# Editing an antibody Fv against a FeoC domain protein

Target sequence: MILSELRNYLQDKRRVTLNDLVLHFHVDANALRGMLGKWISKGKVRISPAGSNCGSSCCKCDPLLTEIYEWVD

Starting Fv, heavy-chain and light-chain variable domains: VH: EVQLVQSGAEVKKPGESLKISCKGSGYTFTSHQIGWVRQMPGKGLEWMGIITIKYGFTRYSPSFQGQVTISADKSITTAYLQWSSLKASDTAMYYCARLIITTHYTIDYWGQGTLVTVSS VL: DIVMTQTPLSSPVTLGQPASISCRSSQSLVHSEGYSPLSWLQQRPGQPPRLLIYKASNRDSGVPDRFSGSGAGTDFTLKISRVEAEDVGVYYCMQLIKTPYTFGGGTKVEIK

Modelled complex:
């Protein structure tokens, strides 16, 4: 099941961008957000403050690269 | 030994369908992704799309979305590239490739290629 | 899409002399963990592509040490320290940081 594999990957990596998840699973970003939302509502995953990581003039804040998900034990 | 063995050359007419194959061996087929690459005669390499073997998810390069279908059969460790209606412009060499994204972020093995010739 | 630009298009080289191939990306290829998912491929005449270098600078198993990759961010280089007859072919860079994956246009290395 993709949900258990997503959890295992997050538990192993601890902190990933949405793009990392797209590259690993090749699942649409919105579908991944939906799956992650299940764990966010349970407090198992949190979204890191992505705005603090995007302040350079060369960065147009691609959501795939700025949405960071962390596994919370 | 990891191998990707592709089906043989094809000579087709415009409008015909075609399904070419890529059989993986020497590794756990479901643990990797398979991609397809086109090389038109005398031209460079073009990324067509990818399948996650374990889950069957596909992602296509925009220029190939709707033009081909990528699929796989896990029970015979085989990935497929398929056209419903070939065009003369589909004449090219087609490669399958195994990806290793978790550690190397690269393509580590390539098939030998399948030459598809589409002509009247 | 990330555009990969290779130069030169053709590199005729005297046997035993060095060759250098450049690849520039339209966007930074730096992964959040600090590495660059940039691969170099070799395609000998009539053969499928073969992996030479991954993550900008790591040689694949079995690749001779005369091949080396360097660079980060947007500018990458493949060097062949002493070109041999078996090195004739077309070399491609490829980015794997963001879908769709994209290739450079290729550089033909040939013996003059």
């Amino acid at each position: 099941m993709i949900l258990s594999e997503l959890r295992n990957y997050l538990q192993d990596k601890r902190r990933v961008t949405l793009n990392d998840l797209v590259l690993h699973f090749h699942v649409d970003a919105n579908a991944l957000r939906g799956m992650l939302g299940k764990w966010i509502s349970k407090g198992k995953v949190r979204i890191s403050p992505a705005g603090s990581n995007c302040g350079s003039s060369c960065c147009k804040c691609d959501p795939l690269l700025t949405e960071i998900y962390e596994w919370v034990d | 030994e990891v191998q990707l063995v592709q089906s043989g050359a094809e000579v087709k007419k415009p409008g015909e369908s075609l399904k070419i194959s890529c059989k993986g061996s020497g590794y756990t087929f479901t643990s990797h992704q398979i991609g397809w690459v086109r090389q038109m005669p005398g031209k460079g390499l073009e990324w067509m799309g990818i399948i996650t073997i374990k889950y069957g998810f596909t992602r296509y390069s925009p220029s190939f979305q709707g033009q081909v279908t990528i699929s796989a059969d896990k029970s015979i460790t085989t990935a497929y590239l398929q056209w419903s209606s070939l065009k003369a412009s589909d004449t090219a060499m087609y490669y399958c490739a195994r990806l290793i994204i978790t550690t190397h972020y690269t393509i580590d093995y390539w098939g030998q290629g399948t030459l598809v010739t589409v002509s009247s | 899409d990330i555009v990969m630009t290779q130069t030169p298009l053709s590199s005729p080289v005297t046997l035993g002399q060095p060759a250098s191939i450049s690849c520039r990306s339209s966007q930074s290829l730096v992964h959040s963990e600090g590495y660059s998912p940039l691969s170099w491929l070799q395609q000998r005449p009539g053969q499928p592509p073969r992996l030479l270098i991954y993550k900008a600078s790591n040689r694949d198993s079995g690749v001779p040490d005369r091949f080396s990759g360097s660079g980060a961010g947007t500018d990458f280089t493949l060097k062949i320290s002493r070109v041999e007859a078996e090195d004739v072919g077309v070399y491609y860079c490829m980015q794997l940081i963001k879908t769709p994956y994209t290739f450079g246009g290729g550089t033909k290395v040939e013996i003059k």

The target was a transcriptional regulator HTH-type FeoC domain-containing protein from Pseudomonadota. The site centered on its helical stretch from Asn19 to Phe25 and the following loop, His26 to Asp28. Around these lay the helical residues Ile2, Glu5, Tyr9 and Lys13, along with Thr17, Asp62 and Leu65.

All structures and outcomes here were computed, with variants scored on their predicted interfaces, and none was confirmed by experiment. Each trial edited the best design so far, called the parent sequence. Numbering runs sequentially along each chain.

## Trial 1: heavy-chain I101P

Ile101 sat in CDR-H3, with unknown contacts because the starting Fv could not be placed reliably on the target. Proline was far superior by the score and was kept. It only grazed target Leu23, so its rigid ring probably helped by shaping the loop.

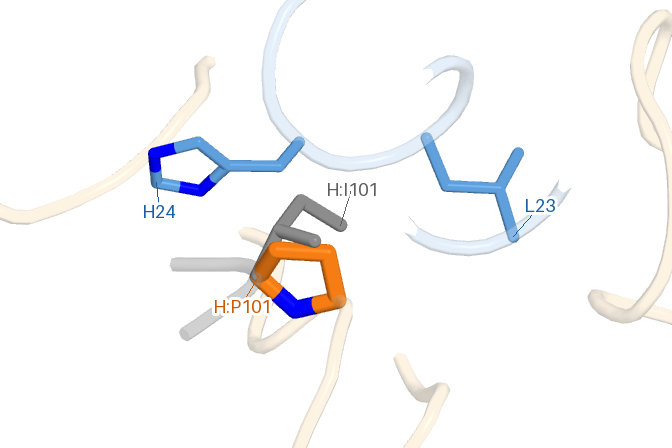
Heavy-chain I101P, with the old side chain in gray, the new one in orange, and target Leu23 and His24 in blue. In every panel, a dashed line is a polar contact in that particular model; the text goes by what most predictions agree on, which may be fewer bonds.

## Trial 2: heavy-chain T102D

The neighboring Thr102 brushed target Tyr9, Lys13 and His24. By the score, aspartate was superior, and it joined the parent sequence. It hydrogen-bonded to Tyr9 and His24 and rested against Tyr9, suggesting that a carboxylate suited these two potential hydrogen-bond donors.

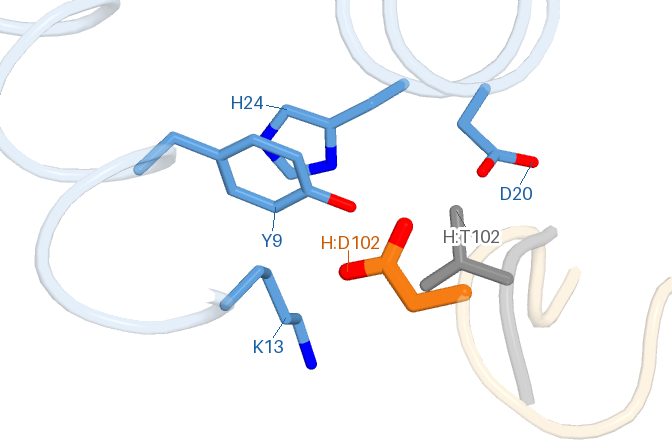
Heavy-chain T102D with target Tyr9, Lys13, Asp20 and His24.

## Trial 3: light-chain Y101D

In CDR-L3, Tyr101 lay against target Leu23. The aspartate variant was inferior by the score and was dropped. It made no lasting target contact, probably being too short and too polar to cover a leucine.

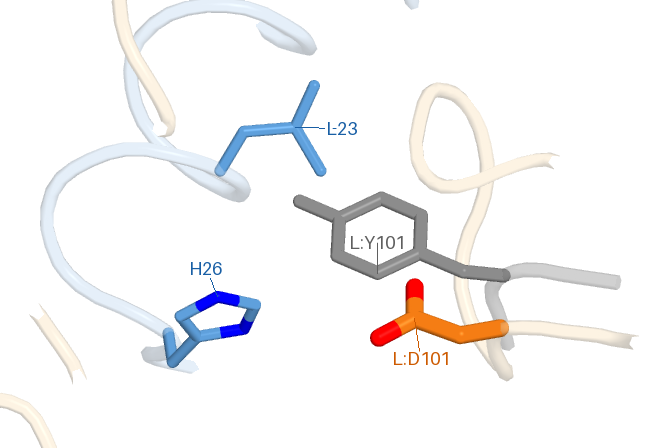
Light-chain Y101D with target Leu23 and His26.

## Trial 4: heavy-chain P101L

Leucine replaced the CDR-H3 proline that skimmed target Leu23. This proved far inferior by the score, so proline stayed.

Leucine only brushed target Leu23 and His26. Light-chain Tyr101 gained a hydrogen bond to His26, but heavy-chain Gln33 in CDR-H1 lost its bonds to target His26 and the backbone of Leu23 and His24. With isoleucine also faring poorly, loop shape seemed to matter more here than hydrophobic bulk.

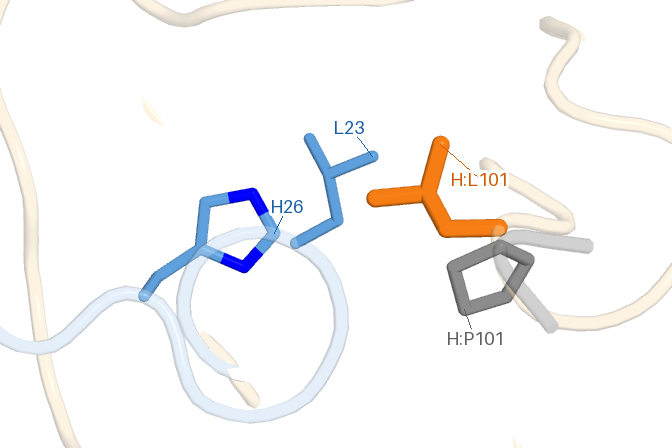
Heavy-chain P101L beside target Leu23 and His26.

## Trial 5: heavy-chain F57R

Phe57 in CDR-H2 nestled against target Ile2 and Val27. Arginine came out inferior by the score and was not kept.

It retained Val27 and hydrogen-bonded to the target's His26 backbone, but left Ile2. Heavy-chain Arg59 lost its bond to the Val27 backbone, while heavy-chain Asp102 traded packing against target Tyr9 for a salt bridge with Lys13. The new polar contacts apparently did not replace a ring on a hydrophobic patch.

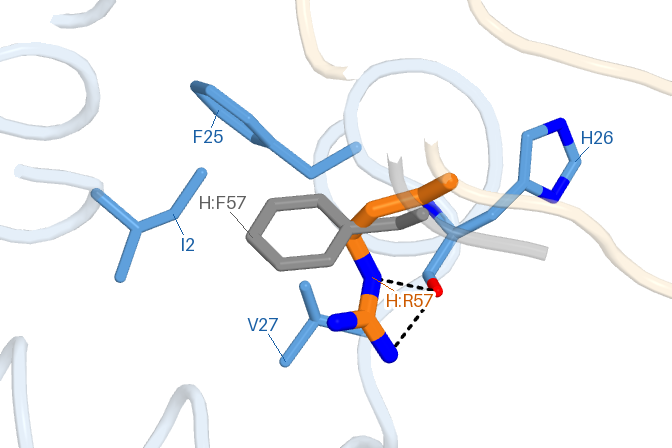
Heavy-chain F57R with target Ile2, Phe25, His26 and Val27.

## Trial 6: light-chain K98Y

Lys98 in CDR-L3 formed a salt bridge with target Asp62. Tyrosine was about level by the score, and lysine remained.

The new ring packed against target Asn19 and Leu65. Heavy-chain Arg59 and light-chain Tyr101 gained hydrogen bonds to target His26, with Tyr101 also leaning on it. These gains may have simply offset the lost salt bridge.

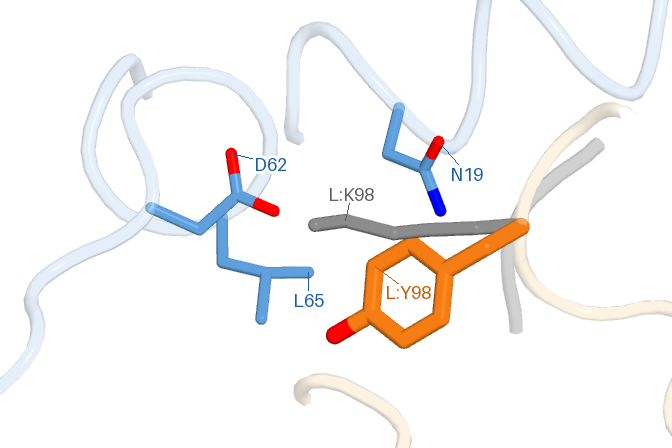
Light-chain K98Y with target Asn19, Asp62 and Leu65.

## Trial 7: heavy-chain Y105F and light-chain S32I

Tyr105 in CDR-H3 hydrogen-bonded to target Asp20 and covered Leu23, while Ser32 in CDR-L1 grazed target Thr17. Together the edits left the score essentially unchanged, and neither was carried forward.

Phe105 held no stable contact, whereas Ile32 settled against target Thr17 and Ile68. Heavy-chain Tyr55 stopped packing against target His24. Gains and losses may have canceled, though neither edit was tested alone.

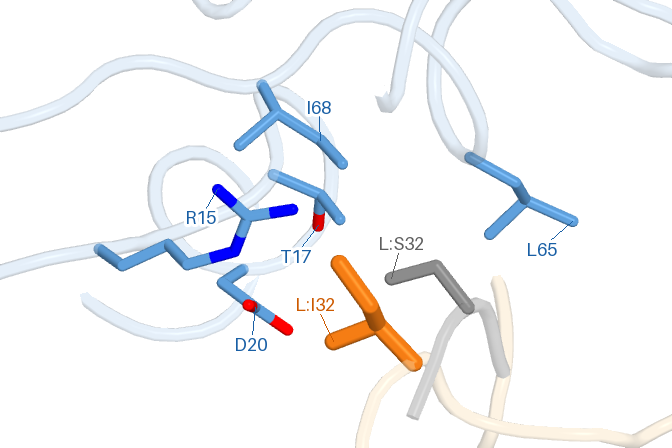
Light-chain S32I with target Arg15, Thr17, Asp20, Leu65 and Ile68.

## Trial 8: heavy-chain Y105Q and light-chain I97F

Heavy-chain Tyr105 still engaged target Asp20 and Leu23. Ile97 in CDR-L3 lay against target Leu65 and hydrogen-bonded through its own backbone to Asn19. The pair was superior by the score, and both edits entered the parent sequence.

Gln105 merely brushed Leu23, Phe97 preserved the isoleucine's contacts, and light-chain Tyr101 gained packing against target His26. The larger ring may have covered Leu65 better, but the credit could not be assigned to either edit.

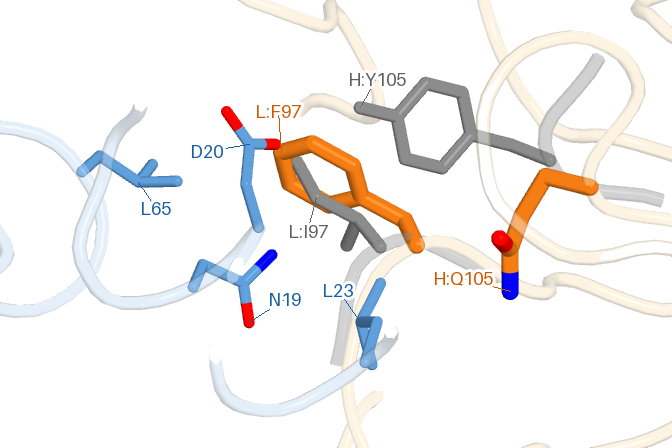
Light-chain I97F and heavy-chain Y105Q with target Asn19, Asp20, Leu23 and Leu65.

## Trial 9: heavy-chain D102T

Asp102, bonded to target Tyr9 and His24, was returned to threonine. By the score the reversion was far inferior, and it was discarded.

Threonine had no persistent contact. Heavy-chain Gln105 gained packing against target Leu23, but light-chain Tyr101 lost its contact with target His26. As in trial 2, the aspartate's hydrogen bonds appeared important.

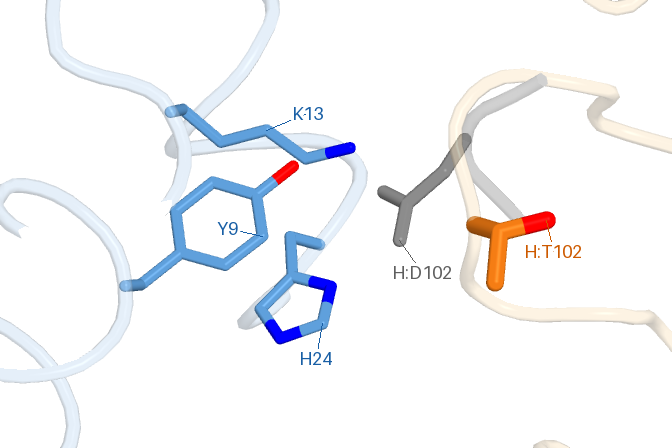
Heavy-chain D102T with target Tyr9, Lys13 and His24.

## Trial 10: heavy-chain D102P

Proline next replaced the aspartate linking CDR-H3 to target Tyr9 and His24. The variant was inferior by the score and was set aside. Proline touched both residues only lightly, and its side chain's inability to hydrogen-bond was the likely cost.

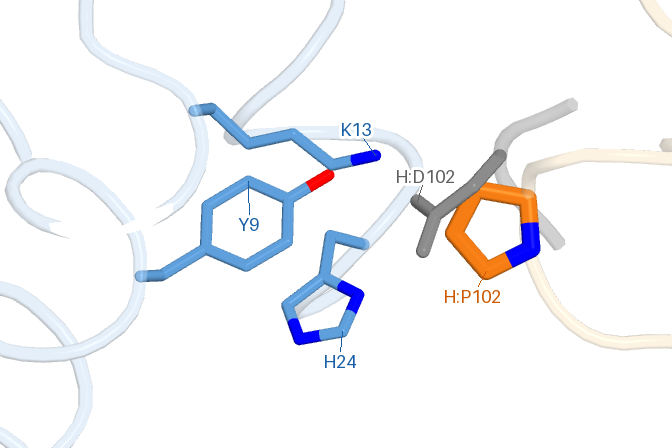
Heavy-chain D102P beside target Tyr9, Lys13 and His24.

## Trial 11: light-chain Y101P

Tyr101 in CDR-L3 now rested against both target Leu23 and His26. Proline was inferior by the score, leaving the parent sequence intact. It maintained neither contact, presumably because its compact ring lacked the reach.

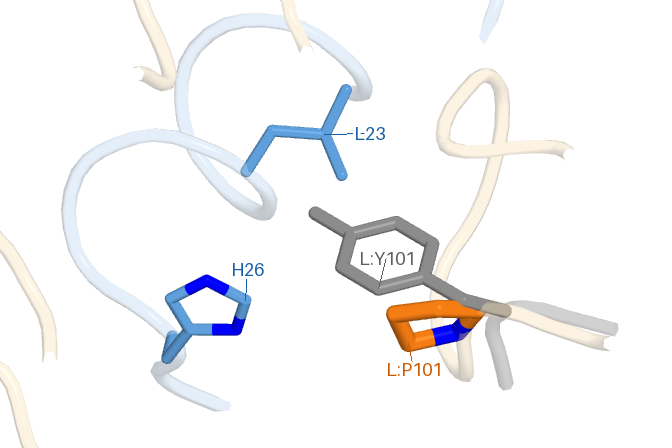
Light-chain Y101P with target Leu23 and His26.

## Trial 12: light-chain Y101I

The same tyrosine, spanning target Leu23 and His26, became isoleucine. The score ranked this edit inferior, and tyrosine stayed. Like aspartate and proline, isoleucine made no consistent contact, suggesting that hydrophobicity without a long, flat side chain was not enough.

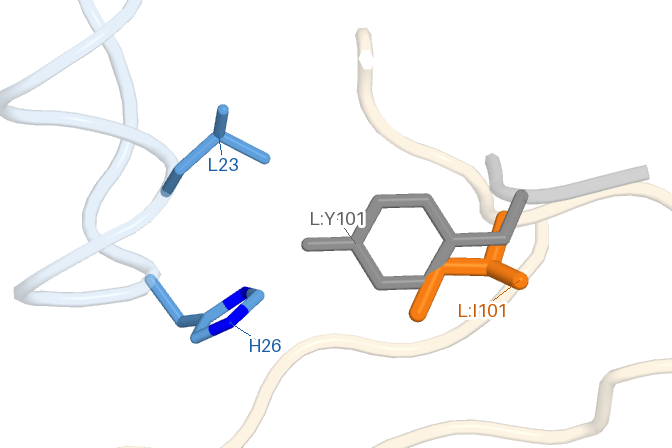
Light-chain Y101I beside target Leu23 and His26.

## Trial 13: heavy-chain T52M

Thr52 in CDR-H2 was tucked against target Phe25 and His26. Methionine was far inferior by the score and was rejected. The complex could no longer be modeled with confidence, leaving no contacts to explain the result. The longer side chain may not have fit.

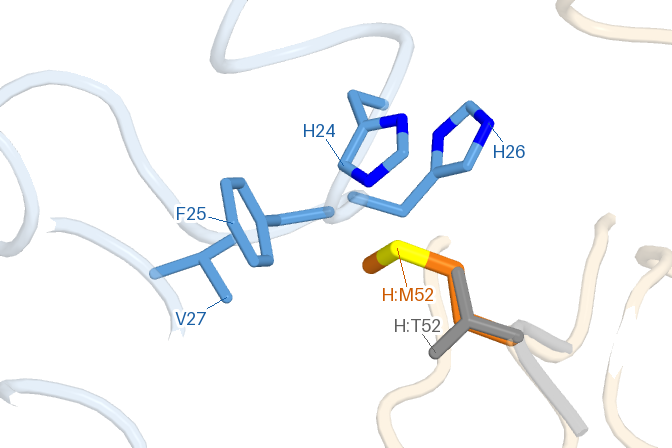
Heavy-chain T52M, laid onto the parent sequence's pose, with target His24, Phe25, His26 and Val27.

## Trial 14: heavy-chain D102G

This edit removed the CDR-H3 side chain that bonded to target Tyr9 and His24. Inferior by the score, it was not adopted. Glycine formed no stable contact, and the missing bonds again offered the simplest explanation.

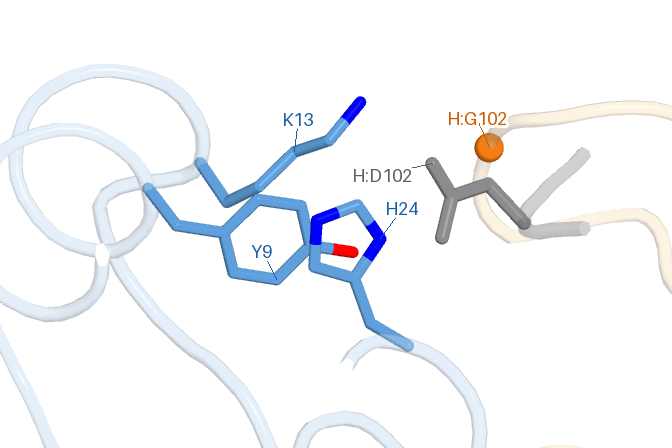
Heavy-chain D102G with target Tyr9, Lys13 and His24.

## Trial 15: heavy-chain R59I and Q105W

Arg59 in CDR-H2 lay along target His26 and hydrogen-bonded to the Val27 backbone, while Gln105 in CDR-H3 skimmed target Leu23. The combination was far inferior by the score, and both edits were dropped.

Ile59 packed against His26 and Val27, and Trp105 against Leu23. Heavy-chain Tyr55 gained contacts with target Ile2 and Glu5, and heavy-chain Thr52 swapped packing against target Phe25 for a bond to its backbone. However, heavy-chain Gln33 lost its bonds to His26 and the Leu23 backbone. That loss echoed trial 4 and may have outweighed the gains, although either edit could have caused it.

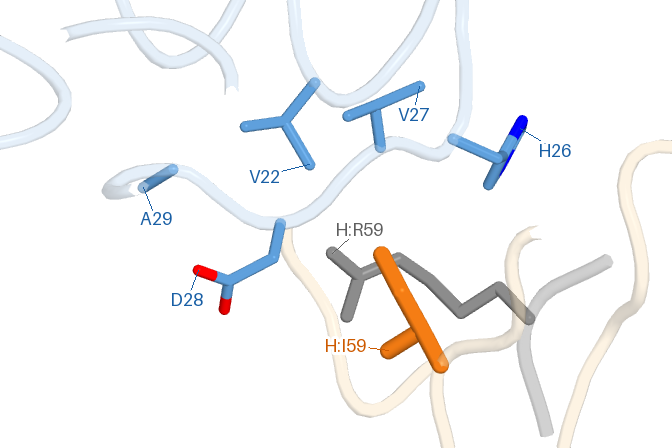
Heavy-chain R59I with target Val22, His26, Val27, Asp28 and Ala29.

## Trial 16: heavy-chain D102H and light-chain T99H

Asp102 in CDR-H3 held target Tyr9 and His24, while Thr99 in CDR-L3 grazed target Val22, Leu23 and His26. With both histidines, the design was far inferior by the score, so the parent sequence stood.

His102 still hydrogen-bonded to both partners, with its packing shifted from Tyr9 to His24, and His99 brushed only Leu23. These contacts did not explain so large a drop. Lost negative charge or added bulk at either position might have contributed.

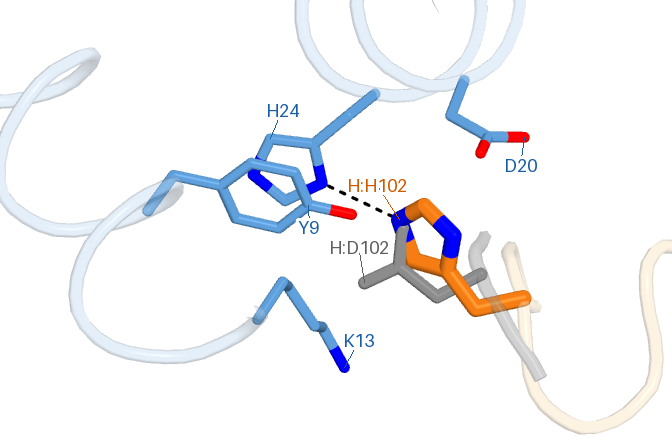
Heavy-chain D102H with target Tyr9, Lys13, Asp20 and His24.

## The resulting design

The best design came from trial 8 and carried heavy-chain I101P, T102D and Y105Q with light-chain I97F. It was far superior to the start by the score, and its interface was predicted with moderate confidence.

Final sequence: VH: EVQLVQSGAEVKKPGESLKISCKGSGYTFTSHQIGWVRQMPGKGLEWMGIITIKYGFTRYSPSFQGQVTISADKSITTAYLQWSSLKASDTAMYYCARLIPDTHQTIDYWGQGTLVTVSS VL: DIVMTQTPLSSPVTLGQPASISCRSSQSLVHSEGYSPLSWLQQRPGQPPRLLIYKASNRDSGVPDRFSGSGAGTDFTLKISRVEAEDVGVYYCMQLFKTPYTFGGGTKVEIK

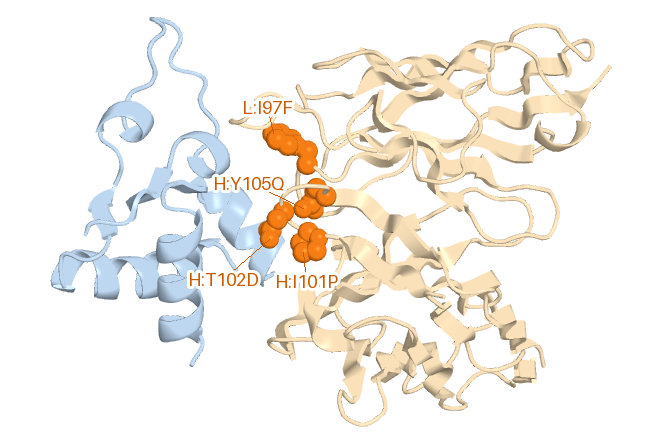
The whole final complex, with the target in pale blue, the binder in pale orange and side chains that differ from the start as orange spheres.

## What this target wants from a binder

In CDR-H3, the predictions favored proline at heavy-chain 101 and aspartate at 102, facing target Tyr9 and His24. Around target Leu23 to Val27, they favored hydrogen bonds from heavy-chain Gln33, a small Thr52 and a hydrophobic Phe57. Heavy-chain Ile50, Tyr55 and Arg59 added contacts there, and Lys54 paired with target Glu5.

On the light-chain side, they favored an aromatic Tyr101 over target Leu23 and His26. Position 98 accepted lysine or tyrosine, while Phe97 was supported only together with heavy-chain Gln105.

The predictions argued against branched hydrophobic residues at heavy-chain 101, replacing heavy-chain Asp102, lengthening Thr52, putting arginine at heavy-chain 57 or shrinking light-chain Tyr101. They also disfavored variants that gained contacts while losing the hydrogen bonds of heavy-chain Gln33.